# Reading the binding site of a Paenibacillus NlpC/P60 protein

A tryptophan, set beside another in the same helix, is the most distinctive residue of this site on an NlpC/P60 family protein from Paenibacillus. Tyrosines, histidines and charged residues fill out the surface.

The target sequence, possibly one domain of the protein: MGTPYKFGSKSGNTKSFDCSSFTQYLFEQAGISIPRSSKEQSTFGTYVPRSELKPGDLVFFYSPVHHVALYIGNGKILHTYGEPGVTINDLNSGWWDEHYTTARRVIKQ

The starting design, a 94-residue minibinder: MNMYEMWKEIAKKDMKGDKKLAEILVSYVDESAKAKSFYDLGRIYRKYVREVKKNSKGEEAQGAYIILMNVAVEAAELKYPDQAKYSGEVFLNQ

The predicted pose of the binder on its target:
Amino acid sequence: MGTPYKFGSKSGNTKSFDCSSFTQYLFEQAGISIPRSSKEQSTFGTYVPRSELKPGDLVFFYSPVHHVALYIGNGKILHTYGEPGVTINDLNSGWWDEHYTTARRVIKQ
Amino acid sequence: MNMYEMWKEIAKKDMKGDKKLAEILVSYVDESAKAKSFYDLGRIYRKYVREVKKNSKGEEAQGAYIILMNVAVEAAELKYPDQAKYSGEVFLNQ
Repeated sequence: MGTPYKFGSKSGNTKSFDCSSFTQYLFEQAGISIPRSSKEQSTFGTYVPRSELKPGDLVFFYSPVHHVALYIGNGKILHTYGEPGVTINDLNSGWWDEHYTTARRVIKQ
Repeated sequence: MNMYEMWKEIAKKDMKGDKKLAEILVSYVDESAKAKSFYDLGRIYRKYVREVKKNSKGEEAQGAYIILMNVAVEAAELKYPDQAKYSGEVFLNQ
């Protein structure tokens, strides 16, 4: 899980991401454009109360917001911040719980 | 306030309980501001990834890595916009 994760591409290149370009990439695969920065993403789509999180929701951290992850269900978040690559953490752990700010749901009409 | 001053304040806030990490991140932001090229920015980023690894193993390291990448990306997009799409490759490849 802490092992660096890289999305392969043509010619063997490995694609790497920051937190918000990773979520941007994931939503692009679903045909959905979202803003470039975590701050901008934190006001995009519709607000989701934490108790109503569903897989696919974006969750945001810190004040001011400077981190974003994808909620994947069962209290787990999928994200990257360069090092150590793509990883899964527990949203309800002390650190992520303490720094949680808000969540957004992005649903294409 | 310019982006580098903003990130130093964020670093101090996020690392309030770890003076050593806060100092590392402040130094990183200052050095990033003096980067001479896109590739120099990548070198500085990798240098400070190593400094964070040496000085933290806990959850604070995760917060520090987040700041390292945010500063690198914002500096790259601000100063080297034509090259910034390669930032992941340059910053993460040793």

The binder's helix 4 supplies much of the starting interface, with help from helices 1, 3 and 5. Each trial mutates the running best and is compared with it. All structures and effects come from comparing computed models, and none is measured.

## 1. What does I to Q at position 66 do?

Result: The swap is predicted to be harmless, with no clear gain, so the running best stays. In helix 4, the binder's I66 rests against target Y62, H67, Y81 and W96. Glutamine keeps these neighbors and hydrogen bonds to target Y62, perhaps offsetting the cost of putting a polar group among rings.

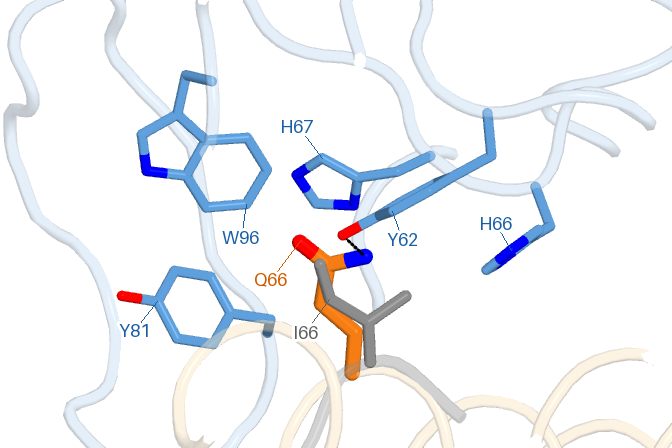
I to Q at position 66 near target Y62, H67, Y81 and W96, with the old side chain gray, the new one orange and target residues blue. The close-ups each come from a single predicted structure, whose polar contacts are dashed; the text goes by what most predictions agree on, which may be fewer bonds.

## 2. What about Y to F at position 45, M to I at 69 and Y to D at 86?

Result: The predicted loss is large, and the trio is dropped. The binder's M69 lies against target D18 and Y81, its Y45 only grazes the loop around target G82, and its Y86 makes no lasting contact. The variant has no reliable placement. Branched isoleucine may fit poorly where flexible methionine sits, but no mutation is isolated.

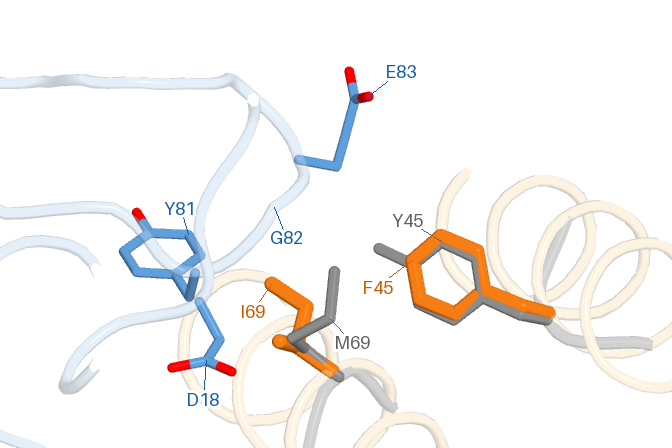
M to I at position 69 and Y to F at 45, overlaid on the earlier pose near target D18, Y81, G82 and E83.

## 3. How do D to P at position 14, Y to E at 65 and N to H at 70 fare?

Result: Predicted affinity is much lower, and the set is discarded. Beforehand, the binder's D14 and N70 hydrogen bond to target H66, while its Y65 leans on target Y81 and E83. The new arrangement is uncertain. Proline could disrupt helix 1, and glutamate could repel target E83.

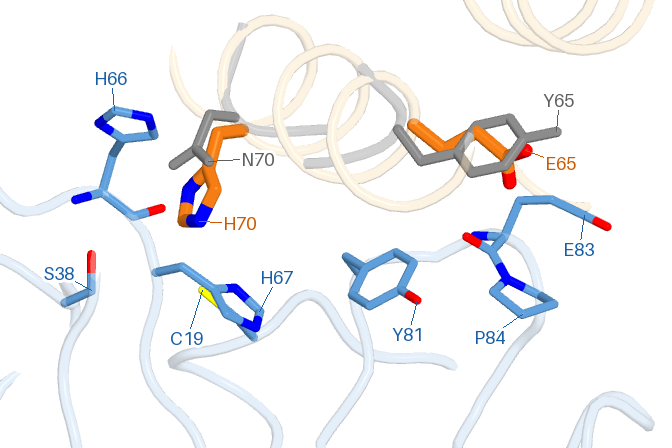
N to H at position 70 and Y to E at 65, overlaid on the earlier pose near target H66, H67, Y81 and E83.

## 4. What happens with W to Q at position 7?

Result: The predicted effect is negative, so tryptophan stays. The binder's W7, in helix 1, lies against target H66, and the glutamine variant cannot be placed with confidence. A broad aromatic face probably covers the histidine better than a slim polar chain does.

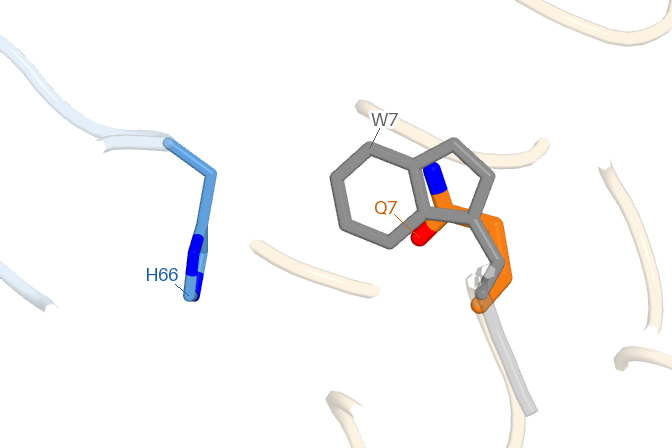
W to Q at position 7 beside target H66.

## 5. What does S to M at position 87 do?

Result: This brings a large predicted gain and becomes the running best. Serine in helix 5 has no consistent target partner, whereas methionine reaches target F17. The binder's Y45 and M69 also meet that ring, suggesting a hydrophobic cluster that outweighs losses such as the salt bridge from binder K53 to target E83.

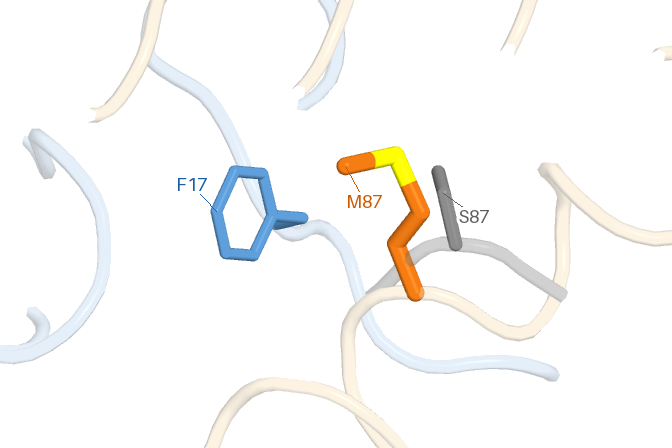
S to M at position 87 beside target F17.

## 6. What about Y to L at position 45, E to M at 77 and L to V at 92?

Result: The combination is predicted to be very harmful and is not kept. The binder's Y45 and L92 both touch target F17, and its E77 forms a salt bridge with target R36. No dependable pose emerges for the variant. Shorter side chains may uncover the ring, and methionine cannot replace the charge.

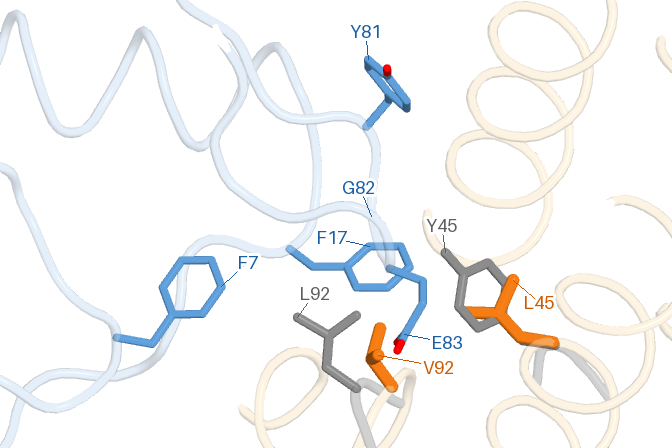
L to V at position 92 and Y to L at 45, overlaid on the earlier pose near target F17, G82 and E83.

## 7. How do Y to I at position 65, M to W at 69 and E to N at 77 fare?

Result: Predicted affinity is lower, so the running best stands. Binder position 65 still touches target Y81. At 69, tryptophan meets target D18 and G82 but gives up methionine's contacts with target F17, C19 and Y81. Neutral asparagine loses the salt bridge to target R36. Either loss could contribute.

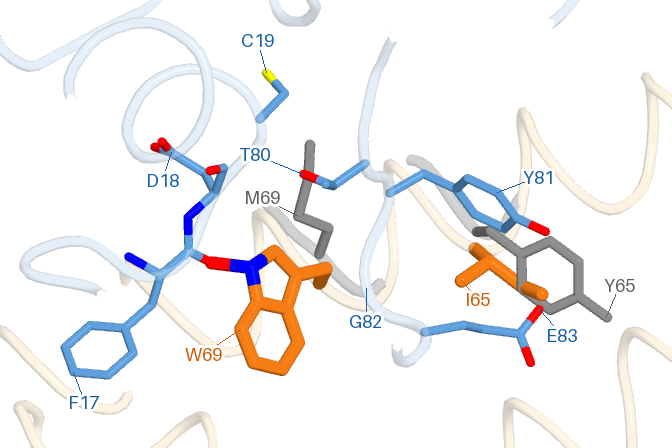
M to W at position 69 and Y to I at 65 near target F17, D18, Y81 and E83.

## 8. What happens with K to Y at position 13, E to Y at 59 and Q to L at 94?

Result: There is a predicted loss, and the mutations are set aside. The binder's K13 and E59 hydrogen bond to the backbone of target S63 and W95, respectively. Both bonds disappear, although binder Y59 still touches target W95, and binder position 94 stays out of contact. The rings may be poorly shaped to reach those backbone groups.

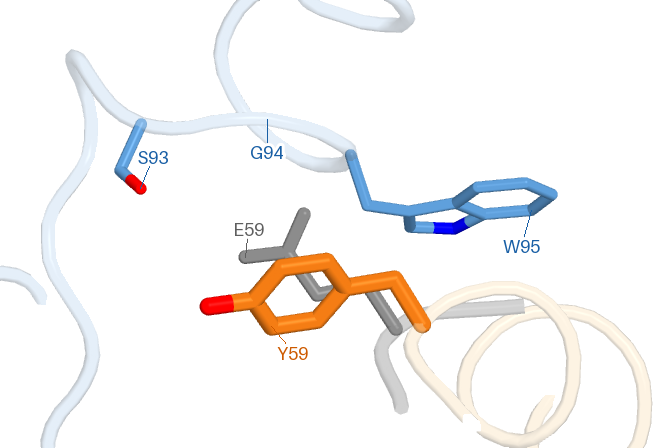
E to Y at position 59 near target S93, G94 and W95.

## 9. What about M to F at position 15, Y to R at 65 and G to A at 88?

Result: The predicted effect is positive, and all three join the running best. Phenylalanine takes over methionine's contact with target W95. Arginine stays against target Y81 and adds a salt bridge to target E83, while alanine meets target T14 and F17. Arginine seems well suited to a ring beside an acid, but this trial cannot divide the credit.

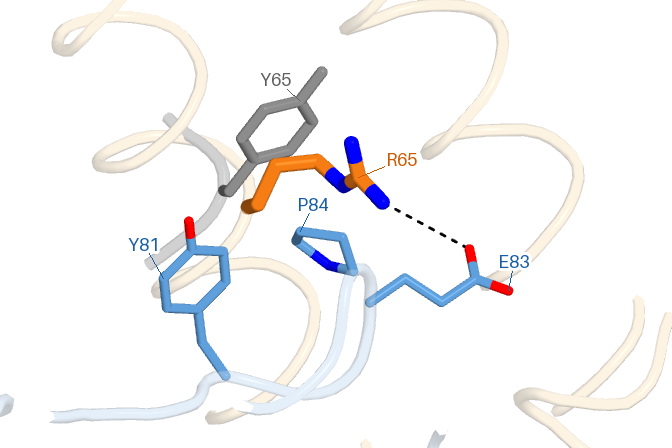
Y to R at position 65 near target Y81, E83 and P84.

## 10. How do E to F at position 60, I to Y at 66 and N to V at 93 fare?

Result: A large predicted loss rules out this set. Binder position 60 loses its contact with target W95, and position 93 remains unengaged. At binder position 66, tyrosine trades target H67, Y81 and W96 for target Y62 and H66. The binder shifts, and helix 1 loses contacts, possibly because tyrosine is too bulky for isoleucine's place.

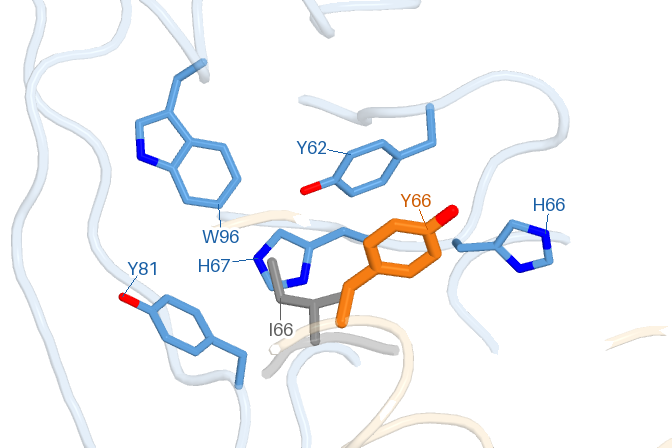
I to Y at position 66 among target Y62, H66, H67, Y81 and W96.

## 11. What happens with I to L at position 10, Q to F at 62 and G to V at 63?

Result: Predicted affinity falls sharply, and nothing carries forward. Originally, the binder's I10 touches target P64 and H66, its Q62 hydrogen bonds to target Y81 and N89, and its G63 skims target Y62 and W95. The variant docks differently, with the new leucine unengaged and the phenylalanine and valine against target I107. Lost hydrogen bonds or added bulk may disfavor the original site.

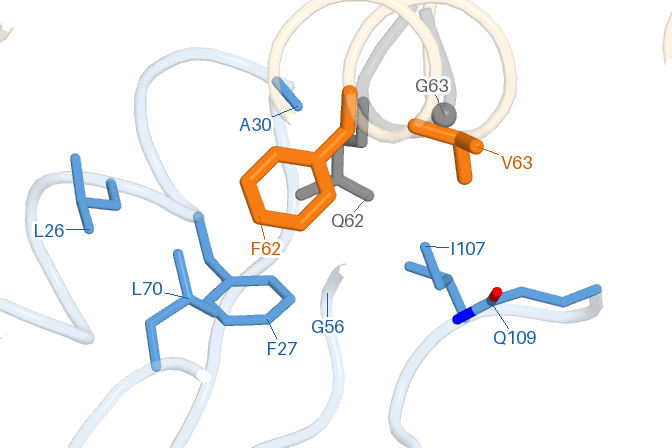
Q to F at position 62 and G to V at 63 near target F27, A30, I107 and Q109, with the old binder overlaid on the new pose.

## 12. What about D to Y at position 14, G to E at 63 and M to I at 87?

Result: The predicted effect is strongly negative, so the running best is unchanged. The binder's D14 touches target Y62 and hydrogen bonds to target H66, while its M87 no longer has a consistent partner in the running best. The variant's position is unresolved. Larger residues at binder positions 14 and 63 could both crowd target Y62.

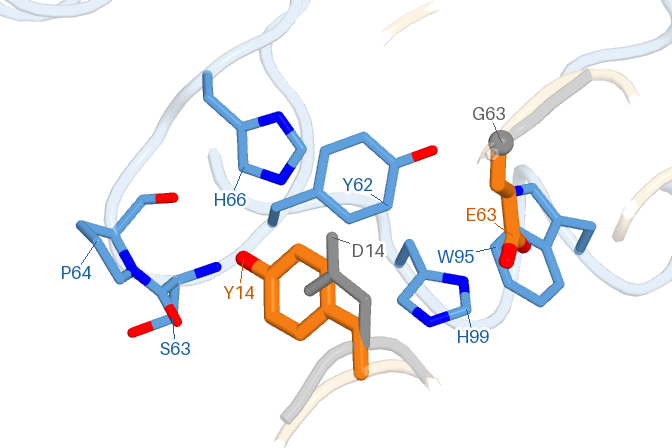
D to Y at position 14 and G to E at 63, overlaid on the earlier pose near target Y62, H66 and W95.

## 13. How do E to R at position 59, E to M at 60 and I to L at 67 fare?

Result: Together they are predicted to be very harmful and are dropped. The binder's E59 hydrogen bonds to target S93 and the W95 backbone, its E60 rests on target W95, and its I67 meets target H66. No trustworthy pose remains. Arginine's side chain donates hydrogen bonds where glutamate's accepts them, which is one possible cause.

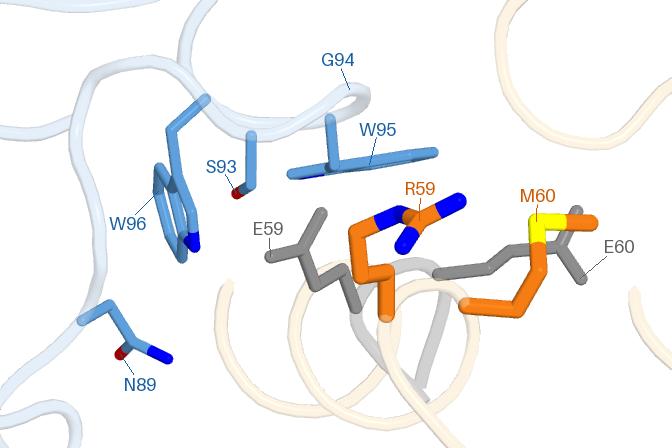
E to R at position 59 and E to M at 60 near target S93, W95 and W96.

## 14. What does D to E at position 14 do?

Result: Predicted affinity is lower, and aspartate stays. Glutamate keeps the contact with target Y62 and the hydrogen bond to target H66, but binder I10 parts from target P64. With the charge unchanged, the extra length may be nudging helix 1 out of place.

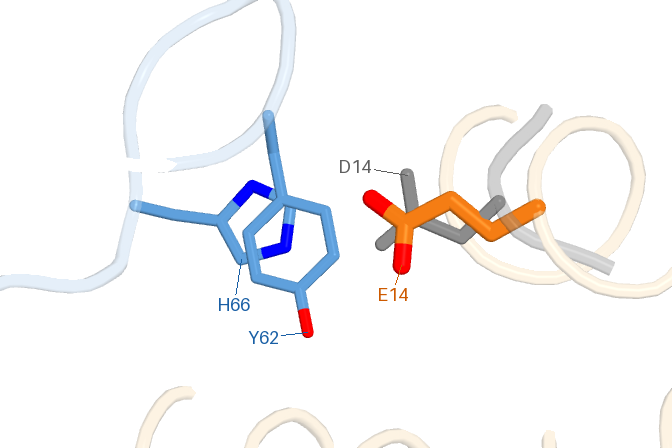
D to E at position 14 beside target Y62 and H66.

## 15. What happens with K to T at position 13, Q to F at 62 and A to F at 88?

Result: The predicted loss is large, and the variant is discarded. Its placement is too uncertain to show new contacts. Threonine may fall short of lysine's bond to the target S63 backbone, and phenylalanine cannot reproduce glutamine's bonds to target Y81 and N89. A ring replacing alanine might also crowd target T14 and F17.

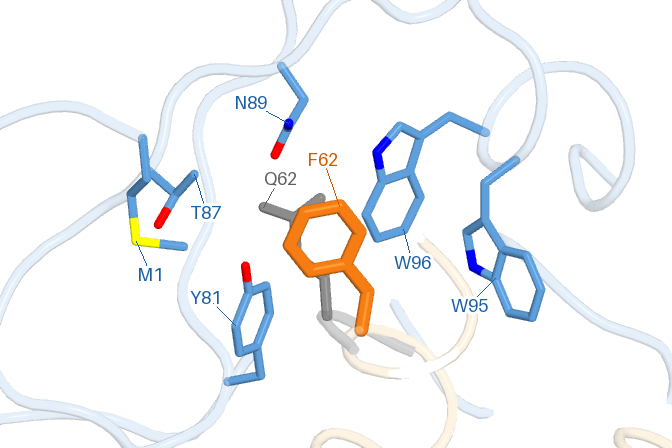
Q to F at position 62 near target Y81, N89 and W96.

## 16. What does A to G at position 88 do?

Result: Predicted affinity is essentially unchanged, so the running best keeps alanine. Glycine loses target T14 and only brushes target F17, but the binder's Y45 and F91 now meet that ring, perhaps compensating. This suggests that trial 9's predicted gain owes more to binder F15, R65 or both.

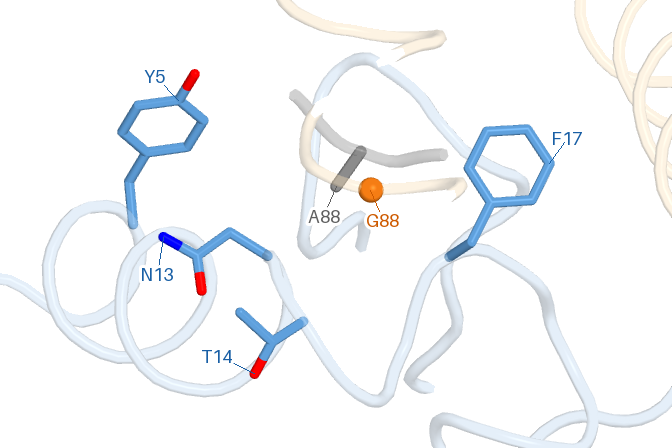
A to G at position 88 near target T14 and F17.

## 17. What about E to L at position 59, R to M at 65 and L to A at 92?

Result: Predicted affinity is far lower, and the set is not kept. Leucine cannot make glutamate's hydrogen bonds near target W95, methionine cannot form a salt bridge with target E83, and alanine offers less surface to target F17. Any of these could matter, and the variant yields no credible pose to help separate them.

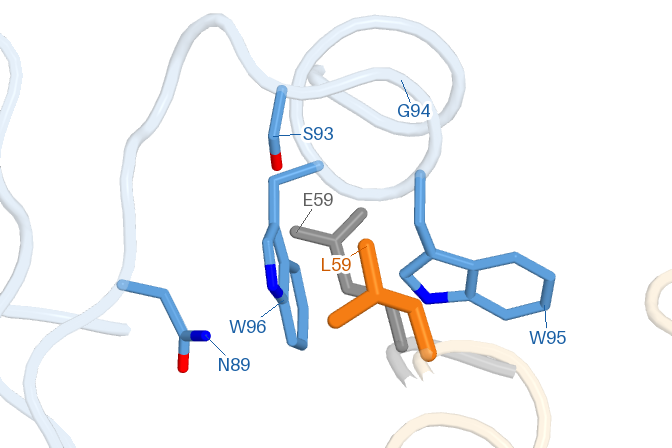
E to L at position 59 near target S93, W95 and W96.

## 18. What happens with Y to S at position 86?

Result: The mutation is predicted to be harmful, so tyrosine remains. Neither residue in this binder loop holds a contact with the target, yet the pose shifts and binder A88 leaves target F17. The contacts do not really explain the result, though tyrosine may support the binder's own fold.

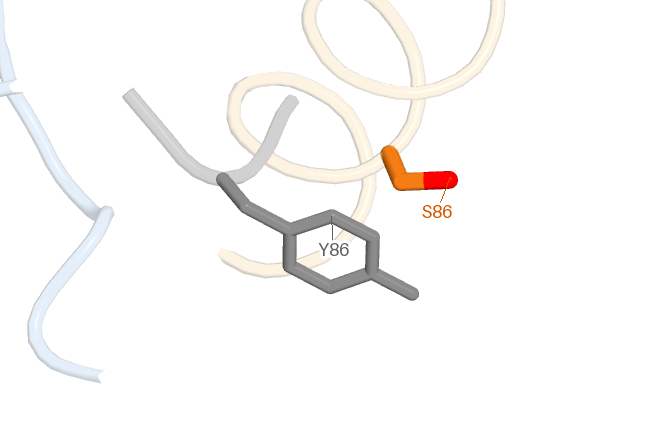
Y to S at position 86, with the old binder overlaid on the new pose and no target residue close enough to draw.

## 19. What does G to I at position 63 do?

Result: The predicted effect is strongly negative, and glycine stays. The binder's G63 lies just within reach of target Y62 and W95, and the isoleucine variant has no convincing placement. Helix 4 probably passes too close to these rings to admit a bulky side chain, which also fits the sets containing valine or glutamate here.

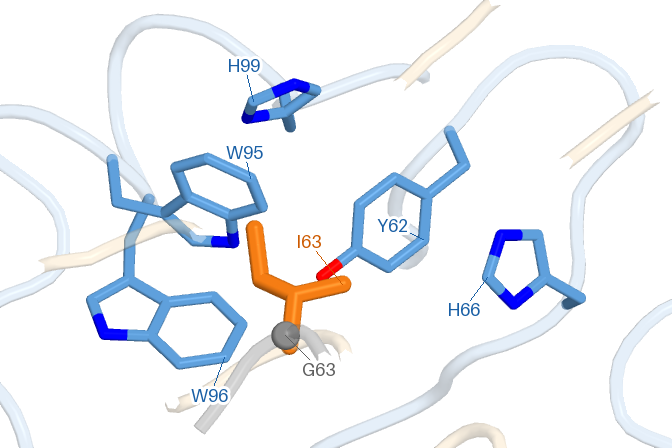
G to I at position 63, overlaid on the earlier pose near target Y62, W95 and W96.

## What this target wants from a binder

The overall best is the design from trial 9, carrying S to M at position 87, M to F at 15, Y to R at 65 and G to A at 88. Its predicted affinity is much higher than the starting design's, and its interface is modelled with confidence.

Its sequence: MNMYEMWKEIAKKDFKGDKKLAEILVSYVDESAKAKSFYDLGRIYRKYVREVKKNSKGEEAQGARIILMNVAVEAAELKYPDQAKYMAEVFLNQ

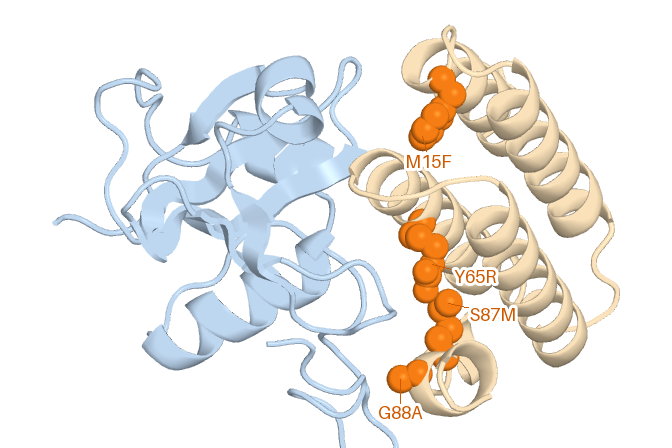
The final complex, with the target pale blue, the binder pale orange and side chains that differ from the start shown as orange spheres.

The predictions favor a close fit of helix 4 against target Y62, Y81, W95 and W96, with glycine at binder position 63 and isoleucine or glutamine at 66. In the modelled interface, binder E59 and Q62 supply hydrogen bonds, flexible M69 covers target D18 and Y81, and R65 and E77 offer opposite charges to target E83 and R36. Those choices rest on combined mutations, so their individual value is less certain.

In helix 1, the predictions favor a broad ring at position 7 and a short acid at 14, both facing target H66, while binder F15 meets target W95. In helix 5, they favor methionine over serine at 87, although its direct contact with target F17 does not persist. Binder L92 covers that ring, and alanine or glycine serves at 88.

The predictions argue against bulk at binder position 63, a longer acid at 14, and trading the ring at 7 or 86 for a smaller polar residue, even though 86 makes no lasting contact with the target.